# Changing a minibinder against an archaeal peptidase domain

The target is a peptidase S1 domain-containing protein from Thermococcus chitonophagus. Its site combines exposed strand edges, a hydrophobic patch, several tyrosines and a polar, glycine-rich loop.

Target sequence: MIGKRYSAEQPIGGRVYKVGRTTGETYGSIINKCVTLVVEYRKEEQLKYGYPPVAYFYCQMEANYYAADGDSGAPVFYSYRNVAAELYGIHVGVTKTGSSIYSPIDGIEKDLRITLDITGG

Starting 91-residue binder: ETIYEDGDLKLIIKDDSVILEKTFPKDKKIPAFPVEEVKKHPEDFLDAFKDVVFVIPTPDGEEVRAKIQSMRIFKDDDGNLVLELYLKKLN

The two are predicted to dock like this:
């Protein structure tokens, strides 16, 4: 990784890549911006992990790259093919219609009140 | 050891380390950070950010530069999820 892009620089129709634990490297296009994701958790998950019955995640990105269970937390990025990659965010999950959701870097920085410096050489 | 606390964010600054603690209250503004989903595979978050420098501003106008070492996500006494990042300061 040689940098980051905030969601304002992640255009609809733009190519996006993900490297996940389950599905490896996949890619697709950004199809929607700043969507609220609603997740309903099973009772088993609520008891095992202390999750609420429902969680909401604000201003997520939607893309059509392929992903599966176990890919959560994977880096989502733009690749300059032979040179470098810029971090876009982290993979969250897959919707009922099969599209993928990721959390953009700017939301992470805002919630944690930090800046992520990815220019590490 | 210096402790800063402002709303849902707490910073514990030690000689060589920082603990960043973020509480996610269920009755507050909807977060962008997907804490429940990160909790499923926290090792993947650690891997994705292991070489990233976290630039953490402090209320005194300074900043701390650190790299993530470990994390945990747990439920506090009020039932809210809490994210704790354990970071090592850069020289």
């Amino acid at each position: 990784m040689i940098g980051k892009r905030y969601s304002a620089e992640q255009p609809i129709g733009g190519r996006v890549y993900k490297v996940g634990r389950t599905t490896g490297e996949t890619y697709g296009s950004i199809i929607n911006k700043c969507v609220t994701l609603v997740v309903e958790y099973r009772k088993e998950e609520q008891l095992k992990y202390g999750y609420p019955p429902v969680a909401y995640f604000y201003c997520q990105m939607e893309a059509n790259y392929y992903a599966a269970d176990g890919d959560s937390g994977a880096p989502v990025f733009y690749s300059y093919r032979n040179v470098a990659a810029e971090l876009y965010g982290i993979h969250v999950g897959v919707t009922k219609t099969g599209s993928s959701i990721y959390s953009p870097i700017d939301g992470i920085e805002k919630d944690l009140r930090i800046t992520l410096d990815i220019t590490g050489g | 050891e210096t402790i800063y606390e402002d709303g849902d964010l707490k910073l514990i600054i030690k000689d060589d380390s920082v603990i960043l603690e973020k509480t996610f209250p269920k009755d507050k503004k909807i977060p962008a950070f997907p804490v429940e989903e990160v909790k499923k595979h926290p090792e993947d978050f650690l891997d994705a950010f292991k070489d990233v420098v976290f630039v953490i501003p402090t209320p005194d106008g300074e900043e701390v530069r650190a790299k993530i070492q470990s994390m945990r996500i747990f439920k506090d006494d009020d039932g809210n999820l809490v994210l704790e990042l354990y970071l090592k300061k850069l020289n």

Every structure and outcome here comes from computation, with nothing measured experimentally. Each mutant is made from, and compared with, the current lead, initially the starting binder. Residues belong to the binder unless marked as the target's.

## P31N and P42I

Q: Loop residue P31 pairs backbones with target Y58, while helical P42 has no lasting contact. What follows from P31N and P42I?

A: Predicted binding is about the same. N31 adds a backbone bond to target Y56, but I30 loses packing, which may cancel the gain.

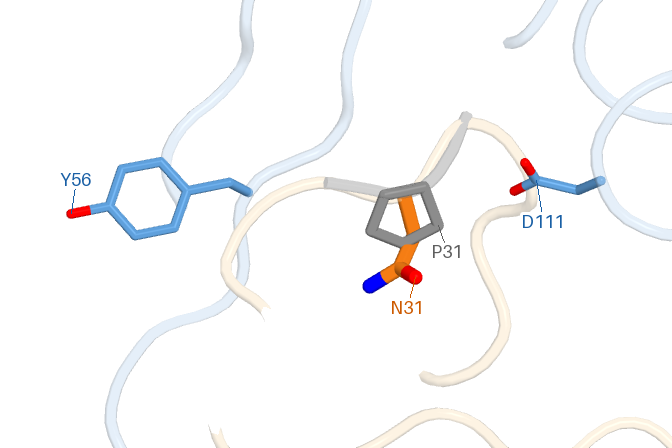
P31N near target Y56 and D111, with the old side chain gray, the new orange and target residues blue. Each close-up shows one of several predicted models, with close polar atoms joined by dashes; the discussion ignores those that don't recur across predictions.

## D6K and D44E

Q: Strand residue D6 forms a salt bridge with target R113, and helical D44 with target R21. How do D6K and D44E fare?

A: Computed binding holds level. E44 keeps its bridge, and D8 takes over the one to target R113, probably compensating for the charge reversal.

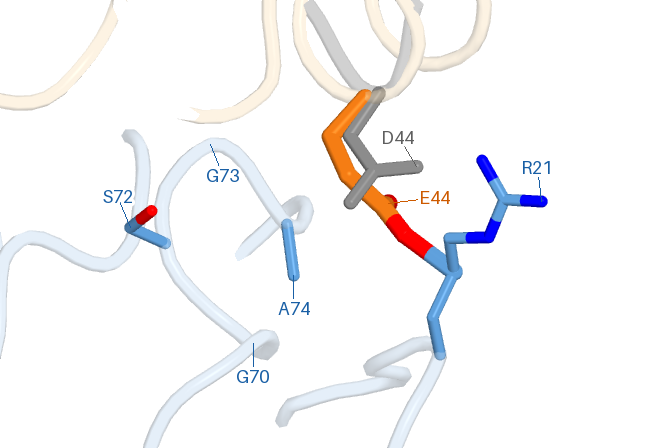
D44E near target R21 and G73.

## D6V and L9R

Q: D6 and L9, on successive strands, both contact target R113. What do D6V and L9R do?

A: The calculation has no clear preference. R9 hydrogen-bonds to the backbone of target L112 and R113, perhaps offsetting the lost bridge and the adjacent positive charges.

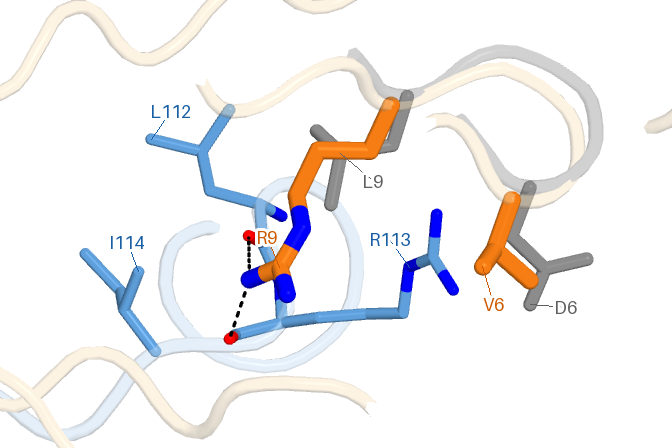
L9R and D6V near target L112 and R113.

## P34M, K40Y and F54I

Q: Loop residue P34 nestles among target F57, I90, V92 and S103. Helical K40 bridges to target E45, and strand residue F54 covers target I114 and L116. What about P34M, K40Y and F54I?

A: The modelled interface deteriorates. M34 makes no lasting contact, Y40 trades the bridge for target Y49, and I54 loses target L116. Neighboring loop bonds also disappear, suggesting that the rigid proline helps seat the loop.

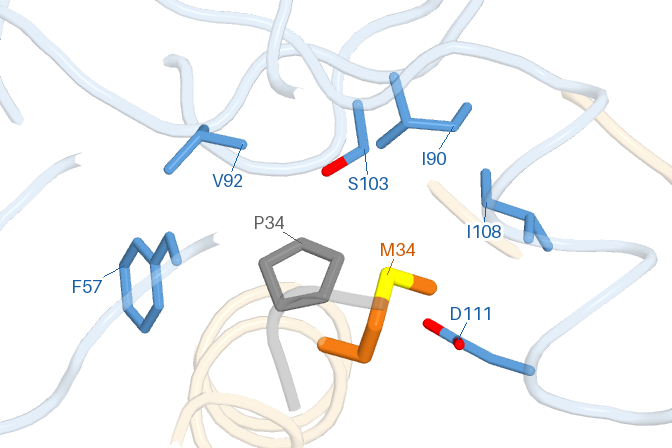
P34M near target F57, I90 and V92.

## K22A, L81A and L83F

Q: Strand residues K22 and L83 touch target L112, K22 also bonds to target D111's backbone, and L81 has no regular partner. How do K22A, L81A and L83F compare?

A: Predicted binding is weaker. F83 retains its contact, but A22 loses the bond and only grazes target L112. Lost reach or altered packing within the binder could be responsible.

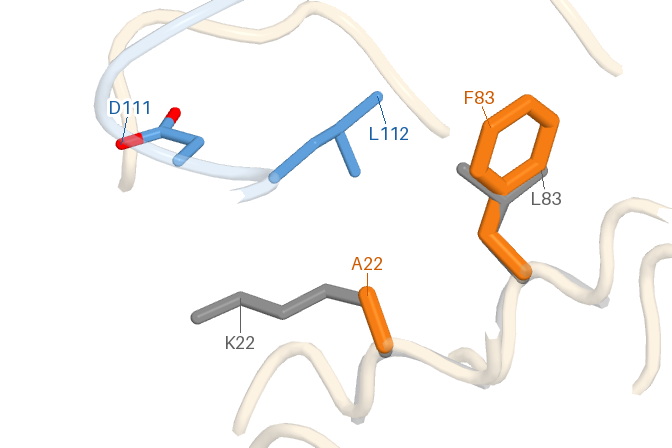
K22A and L83F near target D111 and L112.

## E36P, E37K and K39L

Q: In the first helix, E36, E37 and K39 lie against target aromatics, including Y41, Y51 and F57. What happens with E36P, E37K and K39L?

A: Computed binding hardly moves. Yet all three positions lose nearly all their contacts, so the contacts do not explain this result.

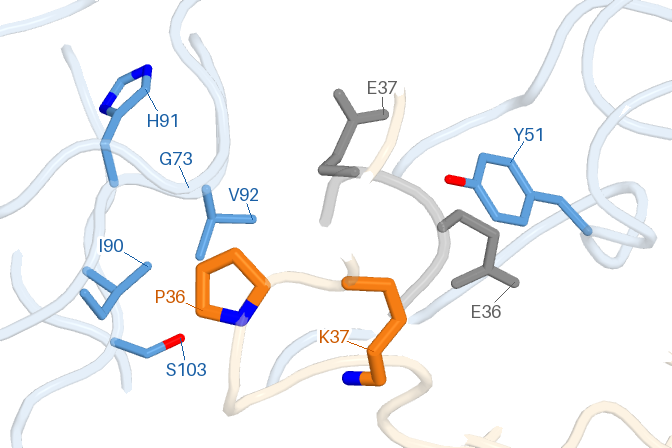
E36P and E37K near target Y51 and V92, with the old binder overlaid on the new pose.

## E36P, A48V and Q69D

Q: E36 meets the target's aromatic cluster, helical A48 touches target P75, and strand residue Q69 lacks a stable contact. What do E36P, A48V and Q69D bring?

A: The mutant roughly ties in silico. P36 keeps the aromatic contacts and V48 adds target L87 and I90, possibly balancing packing lost by F33, P34 and E37.

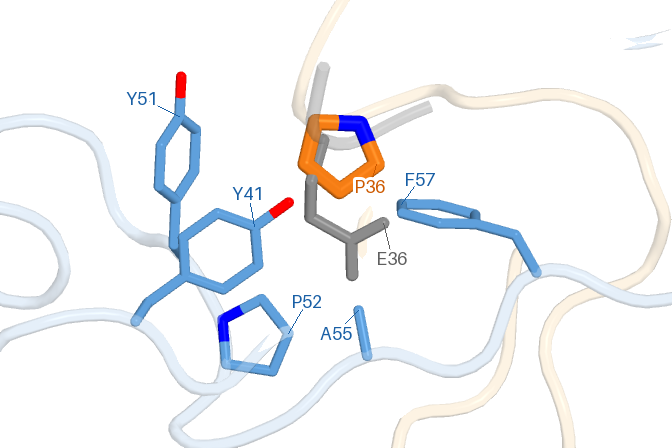
E36P near target Y41, Y51 and F57.

## F49L, F54Q and V55E

Q: Helical F49 and strand residue F54 cover the hydrophobic patch around target L116, while V55 pairs with target T115. How do F49L, F54Q and V55E fare?

A: Computed binding goes down sharply. L49 and Q54 merely brush the patch, and E55 keeps its backbone bond but approaches target D117. Lost hydrophobic burial and charge repulsion probably combine.

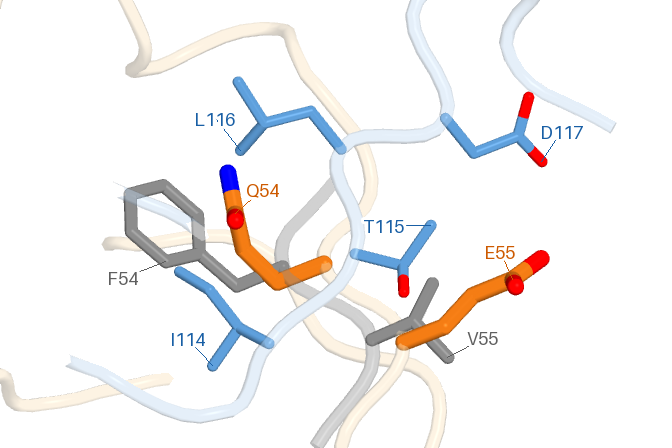
V55E and F54Q near target I114, T115, L116 and D117.

## K22R and F33Y

Q: K22 and loop residue F33 both contact target D111 and L112, and F33 also reaches target I108. What comes of K22R and F33Y?

A: The pair is disfavored by the calculation. R22 preserves lysine's contacts, while Y33 loses target L112 and nearby packing thins. The added hydroxyl may suit this largely nonpolar spot poorly.

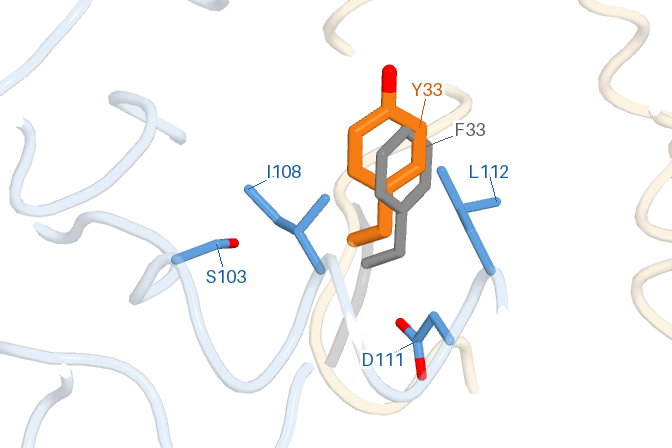
F33Y near target I108, D111 and L112.

## A32V, E36M and K40L

Q: The loop backbone at A32 bonds to target Q60, S103 and D111, E36 meets the aromatics, and K40 bridges to target E45. What follows from A32V, E36M and K40L?

A: The mutant underperforms in silico. The binder shifts, V32 loses those bonds, M36 only skims target F57, and L40's backbone bonds to target Y51. Valine's branching near the backbone may disturb the loop, though no change is isolated.

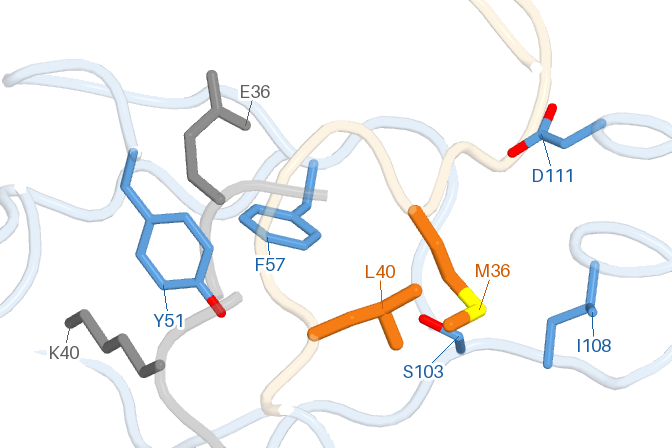
E36M and K40L near target Y51 and F57, with the old binder overlaid on the new pose.

## K29P, H41N and D44N

Q: Loop residues K29 and H41 sit by target K110 and G70 respectively, and D44 bridges to target R21. What do K29P, H41N and D44N do?

A: Predicted binding is stronger, and this mutant becomes the current lead. P29 removes a like-charge pairing, N41 bonds to target S72, and N44 bonds to target R21 and the backbone of target G70 and S72. Both charge relief and amides, which donate and accept hydrogen bonds, plausibly help.

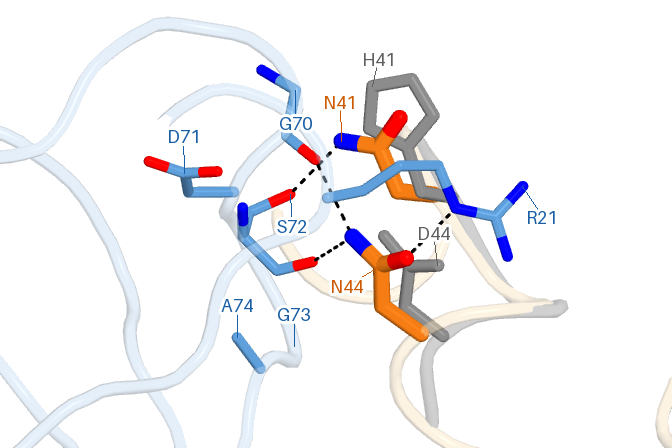
D44N and H41N near target R21, G70 and S72.

## P31N and A32Q

Q: P31 pairs with target Y58, and A32 touches target G107 besides making its backbone bonds. How do P31N and A32Q compare?

A: The modelled interface improves, so both changes join the current lead. Q32 keeps those bonds, lies against target Y58 and bonds to target C59's backbone, while N31 and P29 pair with target Y56. P31N brought no gain alongside P42I, so the benefit may depend on Q32 or the new background.

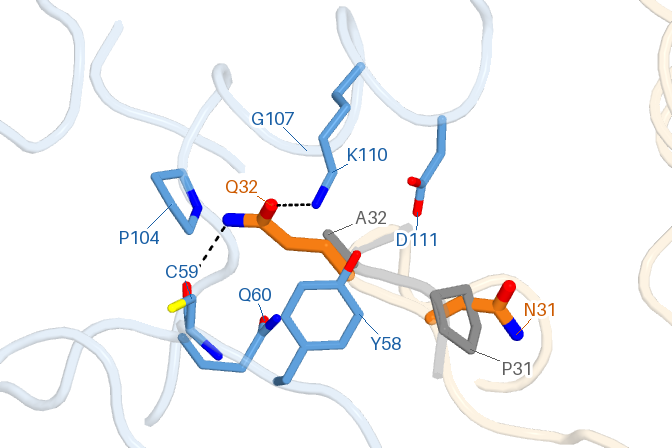
A32Q and P31N near target Y58, C59 and G107.

## L9I, E36P and V55I

Q: L9 touches target R113, E36 the aromatic cluster, and V55 target T115. What happens with L9I, E36P and V55I?

A: Computed binding goes down. Both isoleucines add contacts, but P36 loses target P52 and the bond to target Y51, and K40's bridge breaks. A disturbed first helix may outweigh the gains.

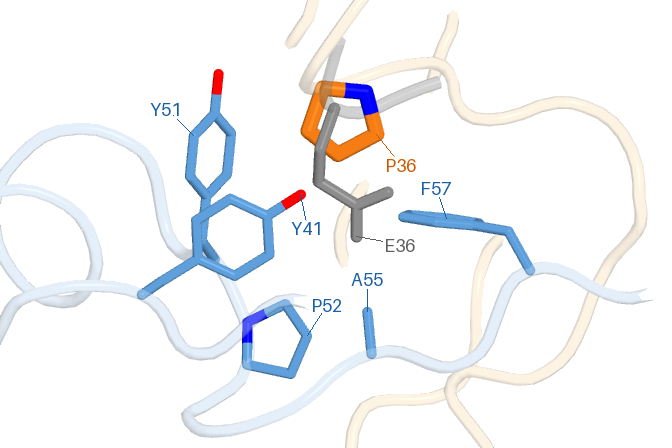
E36P near target Y51, P52 and F57.

## K22R, E43D and V55I

Q: K22 bonds to target D111, helical E43 bridges to target R21, and V55 pairs with target T115. What about K22R, E43D and V55I?

A: Predicted binding stays similar. R22 keeps the bond, the shorter D43 loses its bridge, and I55 adds contact with target D117. These effects seem small or offsetting.

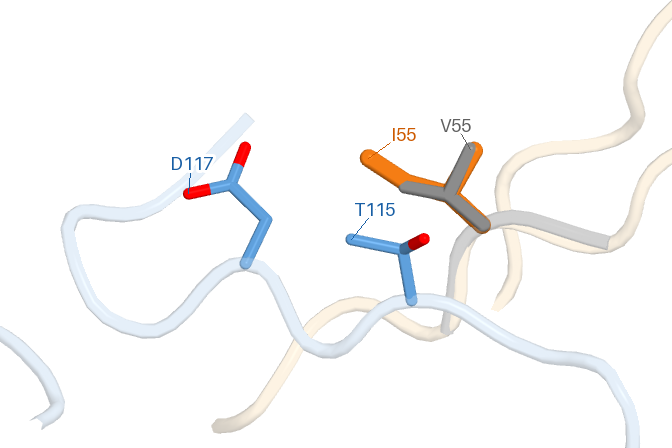
V55I near target T115 and D117.

## Q32E and E36P

Q: Q32's side chain bonds to target C59's backbone, and E36 touches target P52 and the aromatics. How do Q32E and E36P fare?

A: This mutant is disfavored by the calculation. E32 swaps that bond for a bridge to target K110, P36 loses target P52, and K40's bridge breaks again. The recurring losses cast suspicion on P36 in this background, although earlier mutants tolerate it.

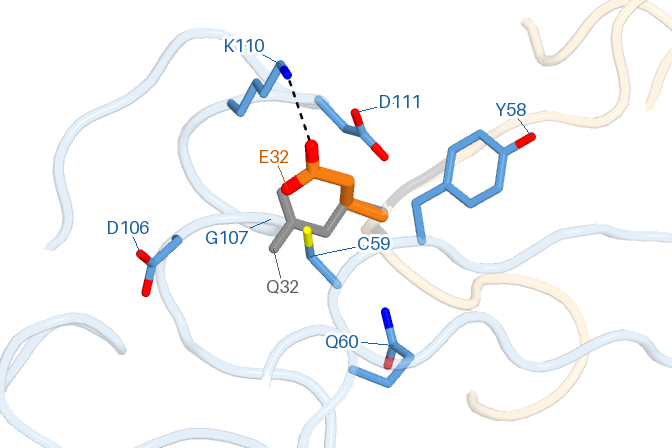
Q32E near target C59 and K110.

## K22R, Q32E and V55I

Q: K22, Q32 and V55 bond to the backbone of target D111, C59 and T115 respectively. What do K22R, Q32E and V55I give together?

A: Computed binding is essentially unchanged. E32 again bridges to target K110, while R22 and I55 keep their bonds. Glutamate thus appears tolerable, further implicating E36P in the previous mutant.

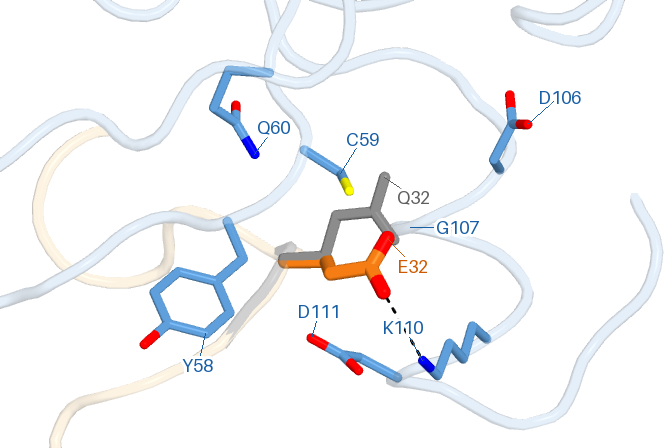
Q32E near target Y58 and K110.

## What this target wants

The best design overall carries K29P, P31N, A32Q, H41N and D44N. It outperforms the start in silico, with a confidently predicted interface.

Final sequence: ETIYEDGDLKLIIKDDSVILEKTFPKDKPINQFPVEEVKKNPENFLDAFKDVVFVIPTPDGEEVRAKIQSMRIFKDDDGNLVLELYLKKLN

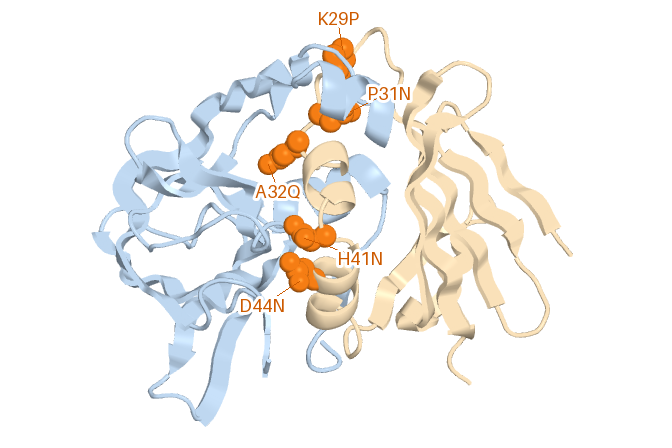
The final complex, with the target pale blue, the binder pale orange and changed side chains as orange spheres.

The predictions favor a loop at binder positions 29 to 34 that pairs backbones with target Y56 and Y58, with glutamine (or perhaps glutamate) at 32, phenylalanine at 33 and proline at 34. They also favor large hydrophobic side chains at 49 and 54, a long basic one at 22, and amides at 41 and 44 together with an uncharged 29.

They most strongly disfavor shrinking or polarizing the hydrophobic pair while placing an acid near target D117. Valine at 32 and, in the final background, proline at 36 also look risky, whereas the salt bridges from 6 and 43 appear dispensable. Because every mutant combines changes, these single-position preferences remain inferences.